Scientist: How does the starting nanobody sit on its target, the polymerase beta nucleotidyltransferase domain-containing protein from Sphingobacteriaceae?

The target sequence is: MTDYLKIVKEIILKRVPLRDYSVFLFGSRARATNHDKSDIDVGVWGNAPLSKFLKSDLQDELDESIVPYKIDVIDFYKASDEFKAQALQKIEIWSLSKDSKLNSEASPKL

The starting nanobody is: QVQLQESGGGLVQAGGSLRLSCAGSGRTERIAVMAWFRQAPGKEREFVSSILIRKGTTVYRDSVKGRFTIARDNAANAVYLQMNSLKPEDTAVYYCAAKEKRPYQHYWGQGTQVTVSS

Backbone model:
């Protein structure tokens, strides 16, 4: 079995400023309800929107990788409260920033 | 509609070198990226290196950086992996992979054995 999630994680964690943004897997792959060709959904969340240039460069690098699935990088700063509530029910944390809202909203115990 | 054939595997002593080749045939004009993966017995298949066909941008797993080099053959639709300073832990079946532009199609070769003796 090929671990494409590790490739995606390495690409994202290299580019995202991890002091300012938390990074986590969500969606069907985090819930373990995915099928073989399911999208890979990755959340990024900080106290400011993710730079549009950074997000664009990140999407380009992910699209050009050997990973054969669609990869969606979602900026949770801009996401609705309803979307956050549903998405954050089950996540796999890849990196936590010091001032992460993820600690205060998705994980009441640390 | 794309076939990949690896060659160049074999037995080598630790510290030695091997060069793997992967030749693509068929309708290869849509291939955007080619890569090497490897699988040791009882382990999951792991990424080794990739190259973007047009831009030439390369990516390496950390454990092979500085020892392995992926490059595109001048003949196009082929890549090689130059493996230097080989270690016993590099022993594996090495697989070539290729991915098309959207819609994504993914192709695998059959693999070539690399064995590094101590």
């Amino acid at each position: 079995m090929t671990d494409y999630l590790k490739i995606v994680k390495e690409i994202i964690l290299k580019r995202v400023p991890l002091r300012d943004y938390s990074v986590f897997l969500f969606g069907s792959r985090a819930r373990a309800t995915n099928h073989d060709k399911s999208d890979i959904d990755v959340g990024v969340w900080g106290n400011a929107p993710l730079s549009k240039f950074l997000k664009s460069d990140l999407q380009d690098e992910l699209d050009e990788s050997i990973v054969p699935y669609k990869i969606d990088v979602i900026d949770f700063y801009k996401a609705s409260d309803e979307f956050k509530a549903q998405a954050l029910q089950k996540i796999e944390i890849w990196s936590l920033s010091k001032d992460s809202k993820l600690n205060s909203e998705a994980s009441p115990k640390l | 509609q794309v076939q990949l054939q690896e060659s160049g595997g074999g037995l080598v002593q630790a510290g030695g070198s091997l060069r793997l080749s992967c030749a693509g045939s068929g309708r290869t004009e849509r291939i955007a990226v080619m890569a090497w993966f490897r699988q040791a017995p009882g382990k999951e298949r792991e990424f080794v290196s990739s190259i973007l066909i047009r831009k030439g941008t390369t990516v390496y797993r950390d454990s092979v950086k500085g020892r392995f080099t992926i490059a595109r053959d001048n003949a196009a639709n082929a890549v090689y992996l130059q493996m230097n300073s080989l270690k016993p832990e590099d022993t594996a079946v090495y697989y070539c992979a290729a991915k098309e532009k959207r819609p994504y199609q993914h192709y695998w070769g059959q693999g070539t054995q690399v064995t590094v003796s101590s």

Colleague: The predictions cannot place it reliably. All structures here, and all verdicts on binding, are computed rather than measured. Numbering runs sequentially along each chain, without an antibody scheme.

Scientist: What does valine 33 to tyrosine do in the nanobody's CDR1?

Colleague: It is predicted to be damaging. Neither version has a dependable pose, so trouble fitting the large ring is only a guess.

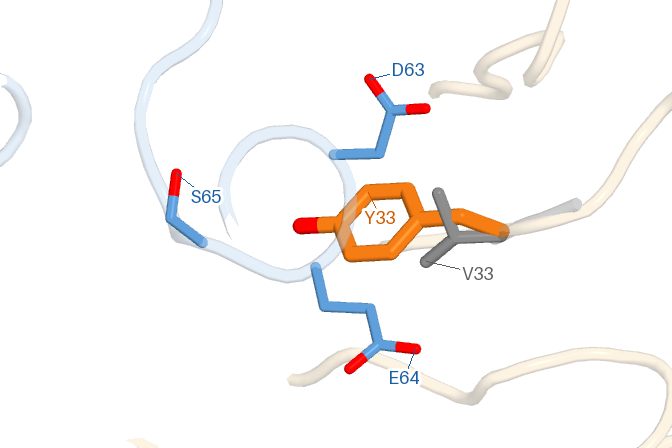
Valine 33 (gray) to tyrosine (orange) near target Asp63, Glu64 and Ser65 (blue), with the old binder overlaid on the new pose. Here and below, any dashes link polar atoms that lie close in one sampled model; some don't hold up in repeat predictions, and the text doesn't count them.

Scientist: And alanine 97 to glutamate, at the base of CDR3?

Colleague: That is also predicted to be damaging, with the pose still uncertain. This position usually faces into the fold, where charge is costly.

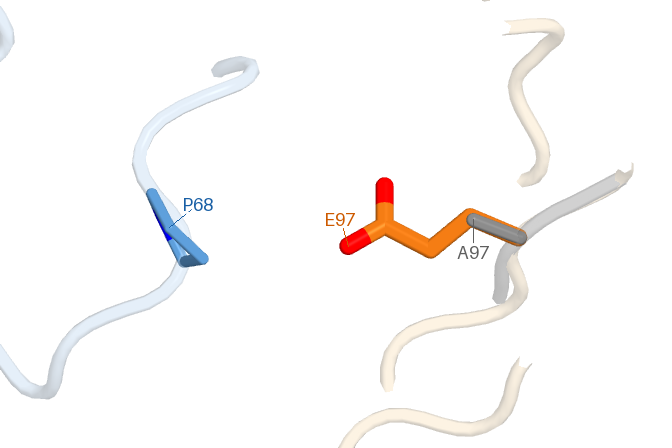
Alanine 97 to glutamate, overlaid near target Pro68.

Scientist: What about alanine 35 to threonine in CDR1?

Colleague: The prediction is that it is damaging. Threonine adds a branch and a hydroxyl, but there are no trustworthy contacts to compare.

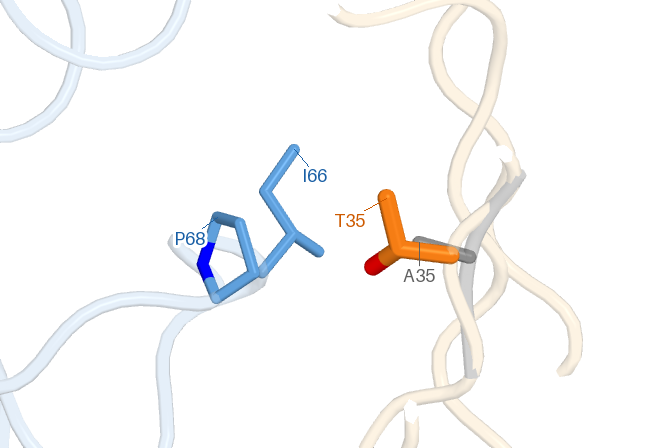
Alanine 35 to threonine, overlaid near target Ile66 and Pro68.

Scientist: Suppose it is alanine 35 to valine?

Colleague: This too is predicted to be damaging, and the binder remains unplaced. Valine resembles threonine without the hydroxyl, so size may matter more than polarity.

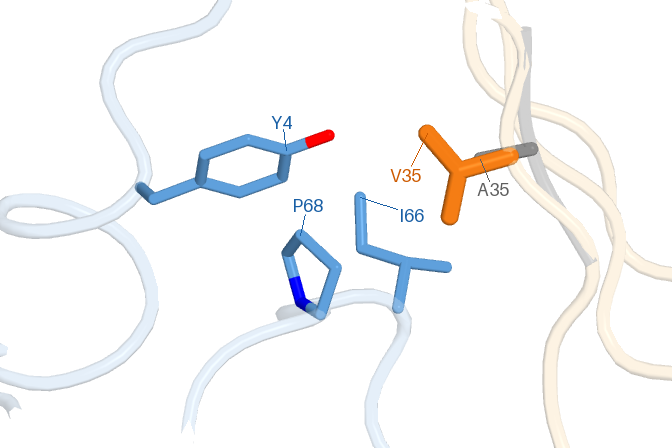
Alanine 35 to valine, overlaid near target Tyr4, Ile66 and Pro68.

Scientist: How does arginine 102 to glutamine fare in CDR3?

Colleague: It is predicted to be tolerated. Removing the charge makes little difference and does not settle the pose. The starting design remains the running best.

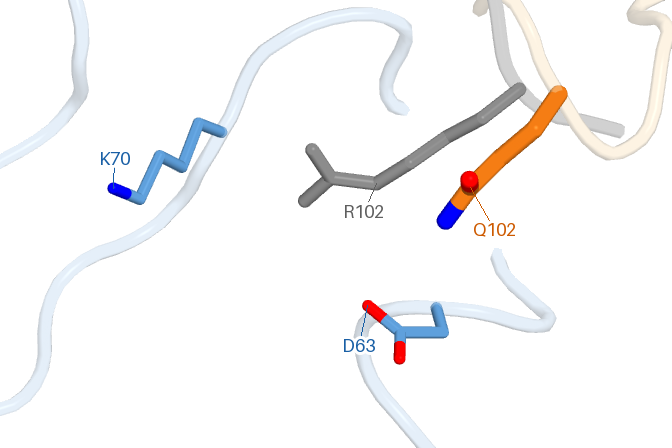
Arginine 102 to glutamine, with target Asp63 and Lys70.

Scientist: What happens with alanine 35 to asparagine?

Colleague: The mutant is predicted to be damaging. No clear interface emerges, though the amide is another enlargement of alanine's methyl group.

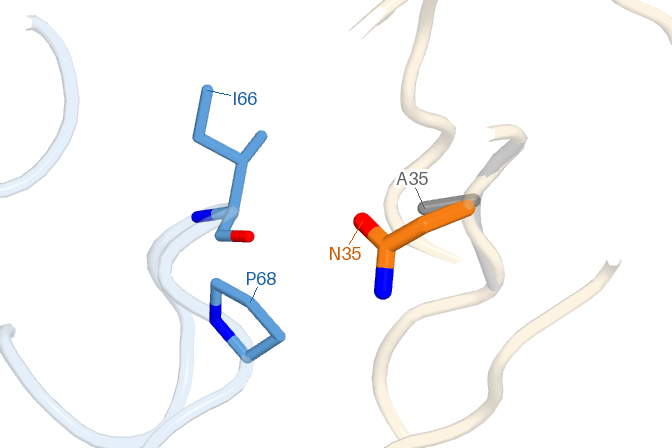
Alanine 35 to asparagine, overlaid near target Ile66 and Pro68.

Scientist: In CDR2, what about leucine 52 to aspartate?

Colleague: That substitution is predicted to be damaging. It trades a hydrophobic side chain for an acid, which could repel the target's acidic residues, although no firm pose confirms this.

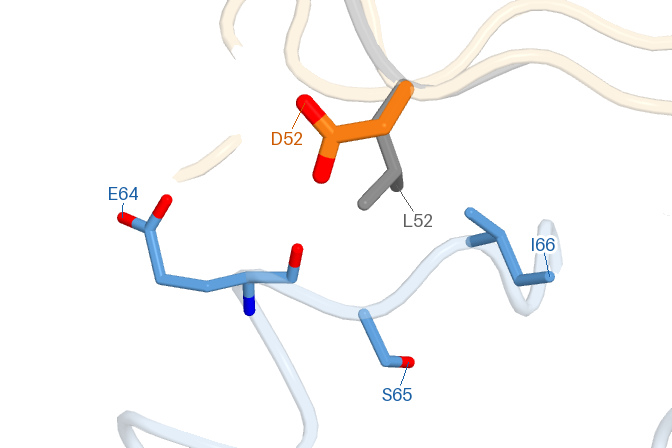
Leucine 52 to aspartate, overlaid near target Glu64, Ser65 and Ile66.

Scientist: And valine 33 to histidine?

Colleague: Like tyrosine, it is predicted to be damaging. The placement stays unresolved, but both results suggest that a ring is unwelcome here.

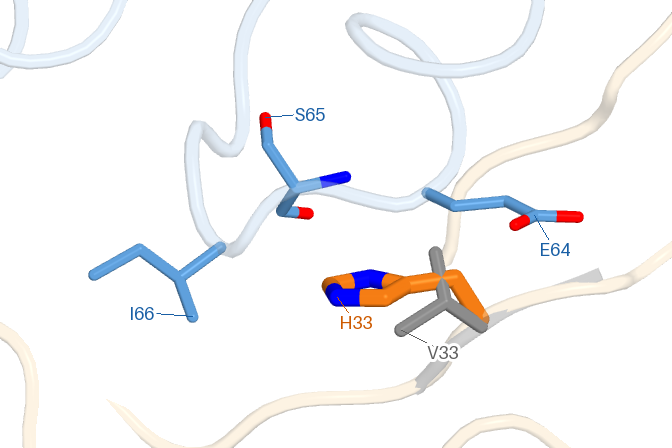
Valine 33 to histidine, overlaid near target Glu64, Ser65 and Ile66.

Scientist: What comes of alanine 35 to tryptophan?

Colleague: The predicted effect is damaging. The largest side chain offers plenty of packing surface, yet produces no dependable interface.

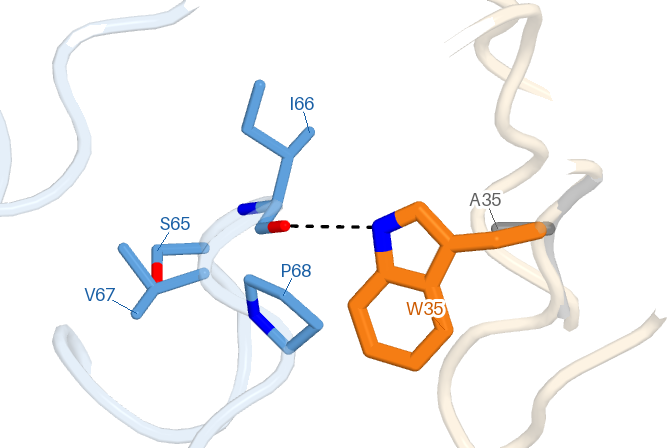
Alanine 35 to tryptophan, overlaid near target Ser65 through Pro68.

Scientist: How about alanine 97 to aspartate?

Colleague: It is predicted to be damaging, again without a settled pose. Both acids do worse than alanine, perhaps because either is hard to bury.

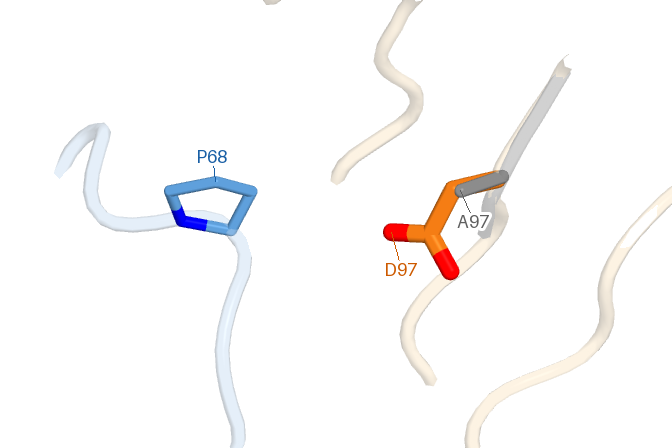
Alanine 97 to aspartate, overlaid near target Pro68.

Scientist: And alanine 35 to tyrosine?

Colleague: Tyrosine is predicted to be damaging as well. Contacts cannot explain it, but every replacement here is larger than alanine, so I infer that space is tight.

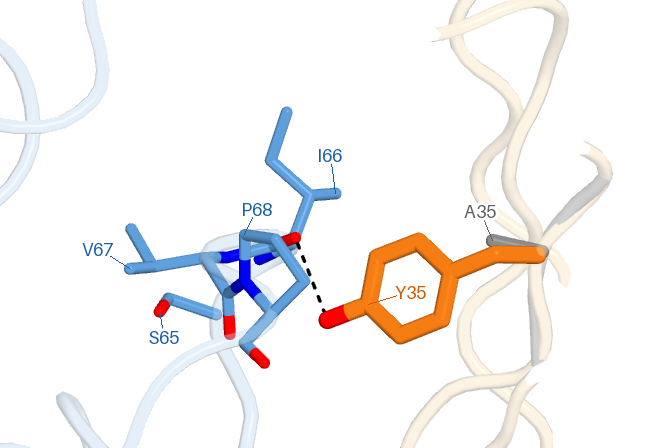
Alanine 35 to tyrosine, overlaid near target Ser65 through Pro68.

Scientist: What does lysine 99 to glutamate do in CDR3?

Colleague: The charge reversal is predicted to be damaging. The pose is unreliable, but losing a hydrogen-bond donor and a positive charge might matter.

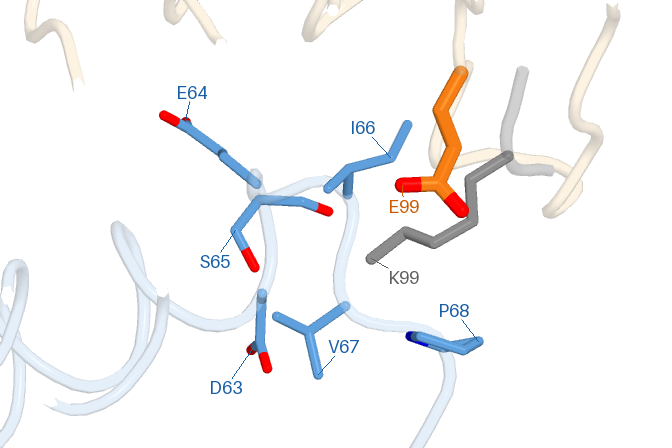
Lysine 99 to glutamate, with target Asp63 through Pro68.

Scientist: And lysine 99 to tryptophan?

Colleague: That mutant is predicted to be damaging too, and is no easier to place. Both replacements lose lysine's flexible, positive tip, a possible common cause.

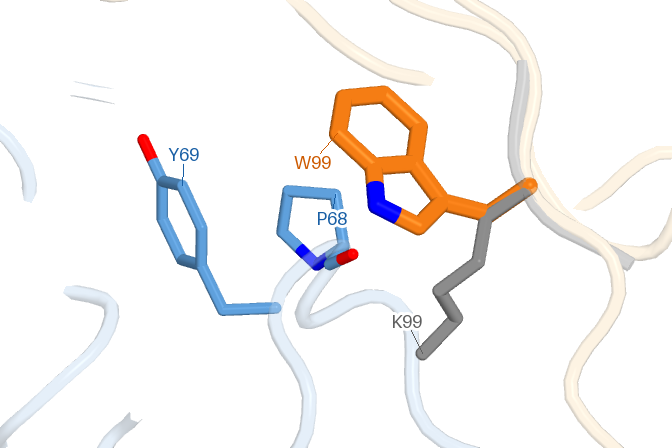
Lysine 99 to tryptophan, overlaid near target Pro68 and Tyr69.

Scientist: What about lysine 55 to threonine in CDR2?

Colleague: It is predicted to be strongly advantageous, and becomes the running best. The nanobody now has a credible pose, yet its Thr55 makes no consistent contact with the target. The benefit may be indirect, perhaps through the loop's shape or the removal of an awkward long side chain.

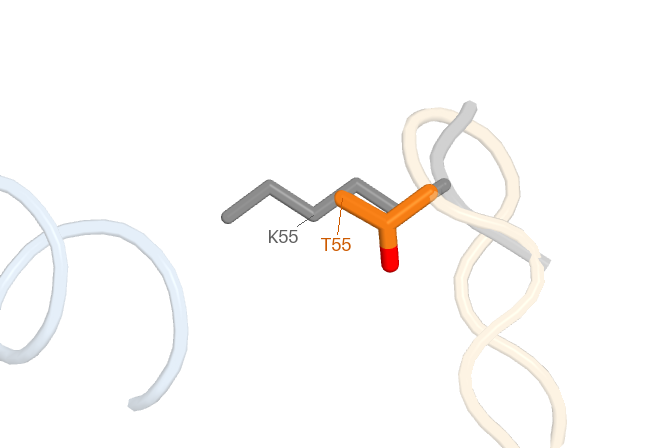
Lysine 55 to threonine, overlaid, with no target residue close enough to draw.

Scientist: With Thr55 kept, what does leucine 52 to isoleucine do?

Colleague: This is predicted to be advantageous, and is carried forward. Both side chains rest against target Glu61, Glu64 and Ser65. The differences lie elsewhere: binder Thr55 now touches and hydrogen-bonds to target Glu61, while binder Tyr104 leaves target Lys70 and binder His106 loses its packing and backbone hydrogen bond with target Ile66. Isoleucine branches closer to the backbone and may position CDR2 better, while keeping the hydrophobic character that aspartate lacks.

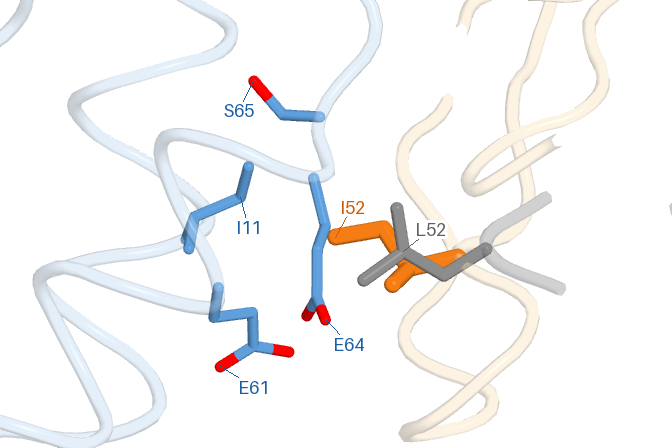
Leucine 52 to isoleucine, with target Ile11, Glu61, Glu64 and Ser65.

Scientist: How does glutamate 100 to aspartate fare in CDR3?

Colleague: The shorter acid is predicted to be tolerated. Either residue only grazes target Asp63. Binder His106 recovers its packing and hydrogen bond with target Ile66, but without an overall gain, so the running best keeps Glu100.

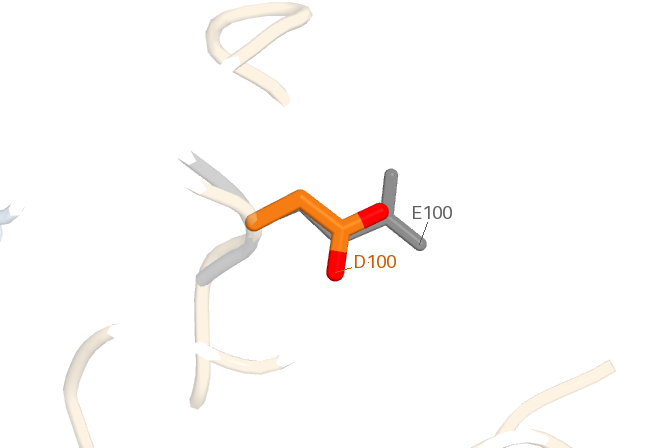
Glutamate 100 to aspartate, with no target residue close enough to draw.

Scientist: What about valine 33 to serine?

Colleague: Serine is predicted to be advantageous, and joins the running best. Valine only packs against target Glu64, Ser65 and Ile66. Serine still touches the last two and hydrogen-bonds to the backbone of all three. A small hydroxyl probably suits this stretch, where a helix gives way to a loop and backbone groups are accessible. That would also fit the results for the bulky rings, though they come from the starting design.

The framework contacts shift too. Binder Phe37 meets target Tyr4, and binder Phe47 leaves target Thr2 and Ile66 for target Asp3, adding a hydrogen bond from its own backbone. Binder Ile52 loses contact with target Glu64.

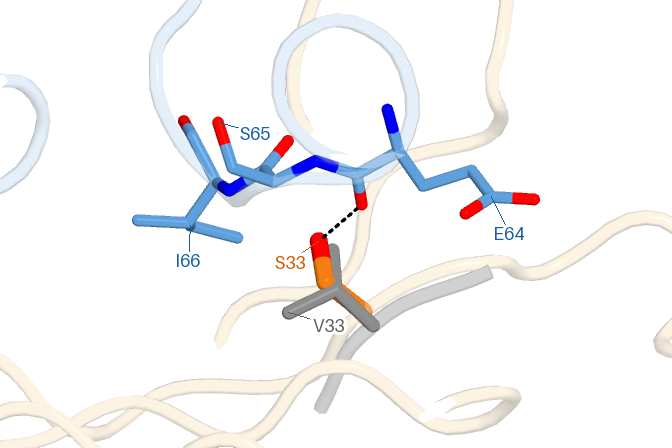
Valine 33 to serine, with target Glu64, Ser65 and Ile66.

Scientist: And threonine 58 to glutamate in CDR2?

Colleague: The prediction is that it is tolerated. Both residues hydrogen-bond to target Lys14 through their own backbone, which probably explains why the side chain matters little. Thr58 stays.

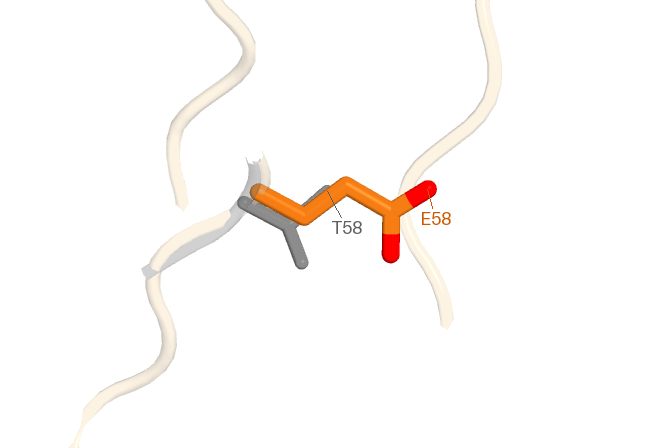
Threonine 58 to glutamate, with no target residue close enough to draw.

Scientist: What does tyrosine 104 to proline do in CDR3?

Colleague: It is predicted to be tolerated, and is not carried forward. Tyrosine lies against target Pro68, Tyr69 and Lys70, whereas proline makes no lasting contact. Binder Lys99 gains a hydrogen bond to the backbone of target Val67 but stops packing against Val67 and Pro68, and binder Ser33 loses its bond to target Ser65. The contacts do not explain why these losses cost so little, though proline might compensate by stiffening the loop.

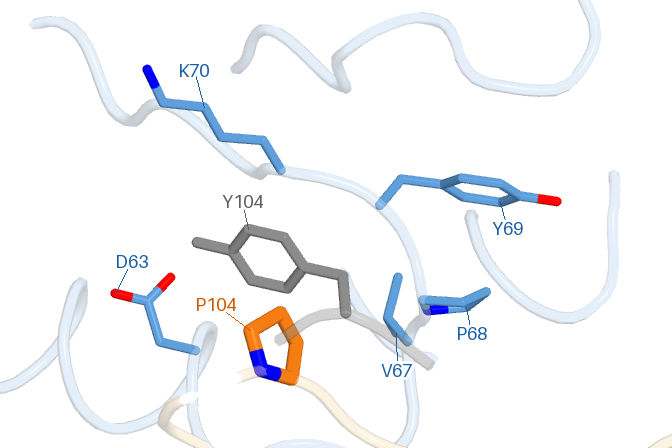
Tyrosine 104 to proline, with target Asp63 and Val67 through Lys70.

Scientist: Which design is best overall?

Colleague: The one combining lysine 55 to threonine, leucine 52 to isoleucine and valine 33 to serine. It is predicted to bind far better than the start, with a confidently modelled interface.

Its sequence is: QVQLQESGGGLVQAGGSLRLSCAGSGRTERIASMAWFRQAPGKEREFVSSIIIRTGTTVYRDSVKGRFTIARDNAANAVYLQMNSLKPEDTAVYYCAAKEKRPYQHYWGQGTQVTVSS

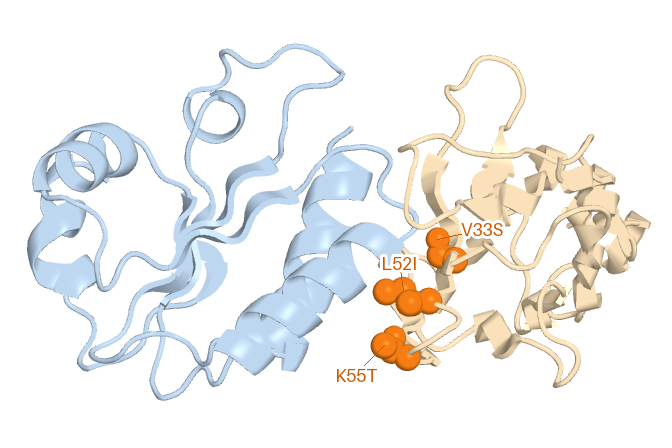
The whole final complex, with the target pale blue, the binder pale orange and side chains differing from the start as orange spheres.

Scientist: So what does this target want from a binder?

Colleague: The predictions favor a close fit around target Asp63 through Pro68. Binder Ser33 and Lys99 hydrogen-bond to its backbone, while binder Ala35, Ser50 and His106 pack around target Ile66. That calls for a small polar residue at 33, alanine at 35 and lysine at 99.

On the neighboring acidic helix, they favor hydrophobic isoleucine at binder position 52 and short hydroxyl side chains, with binder Thr55 and Thr57 bonding to target Glu61. Binder Arg54, Lys101 and Arg102 form salt bridges with target Glu64, Asp60 and Asp63, respectively. On the target's first helix, binder Phe37, Phe47 and Val59 cover Tyr4 and Ile7, while binder Arg61 and Lys65 pair with target Asp3 and Glu10. Most of these supporting contacts are untested by substitution.

Binder positions 58, 100, 102 and 104 each accept the one alternative tried. The predictions favor avoiding rings at 33, larger side chains at 35, acids at 52 and 97, and glutamate or tryptophan at 99, although those warnings all come from designs with uncertain poses.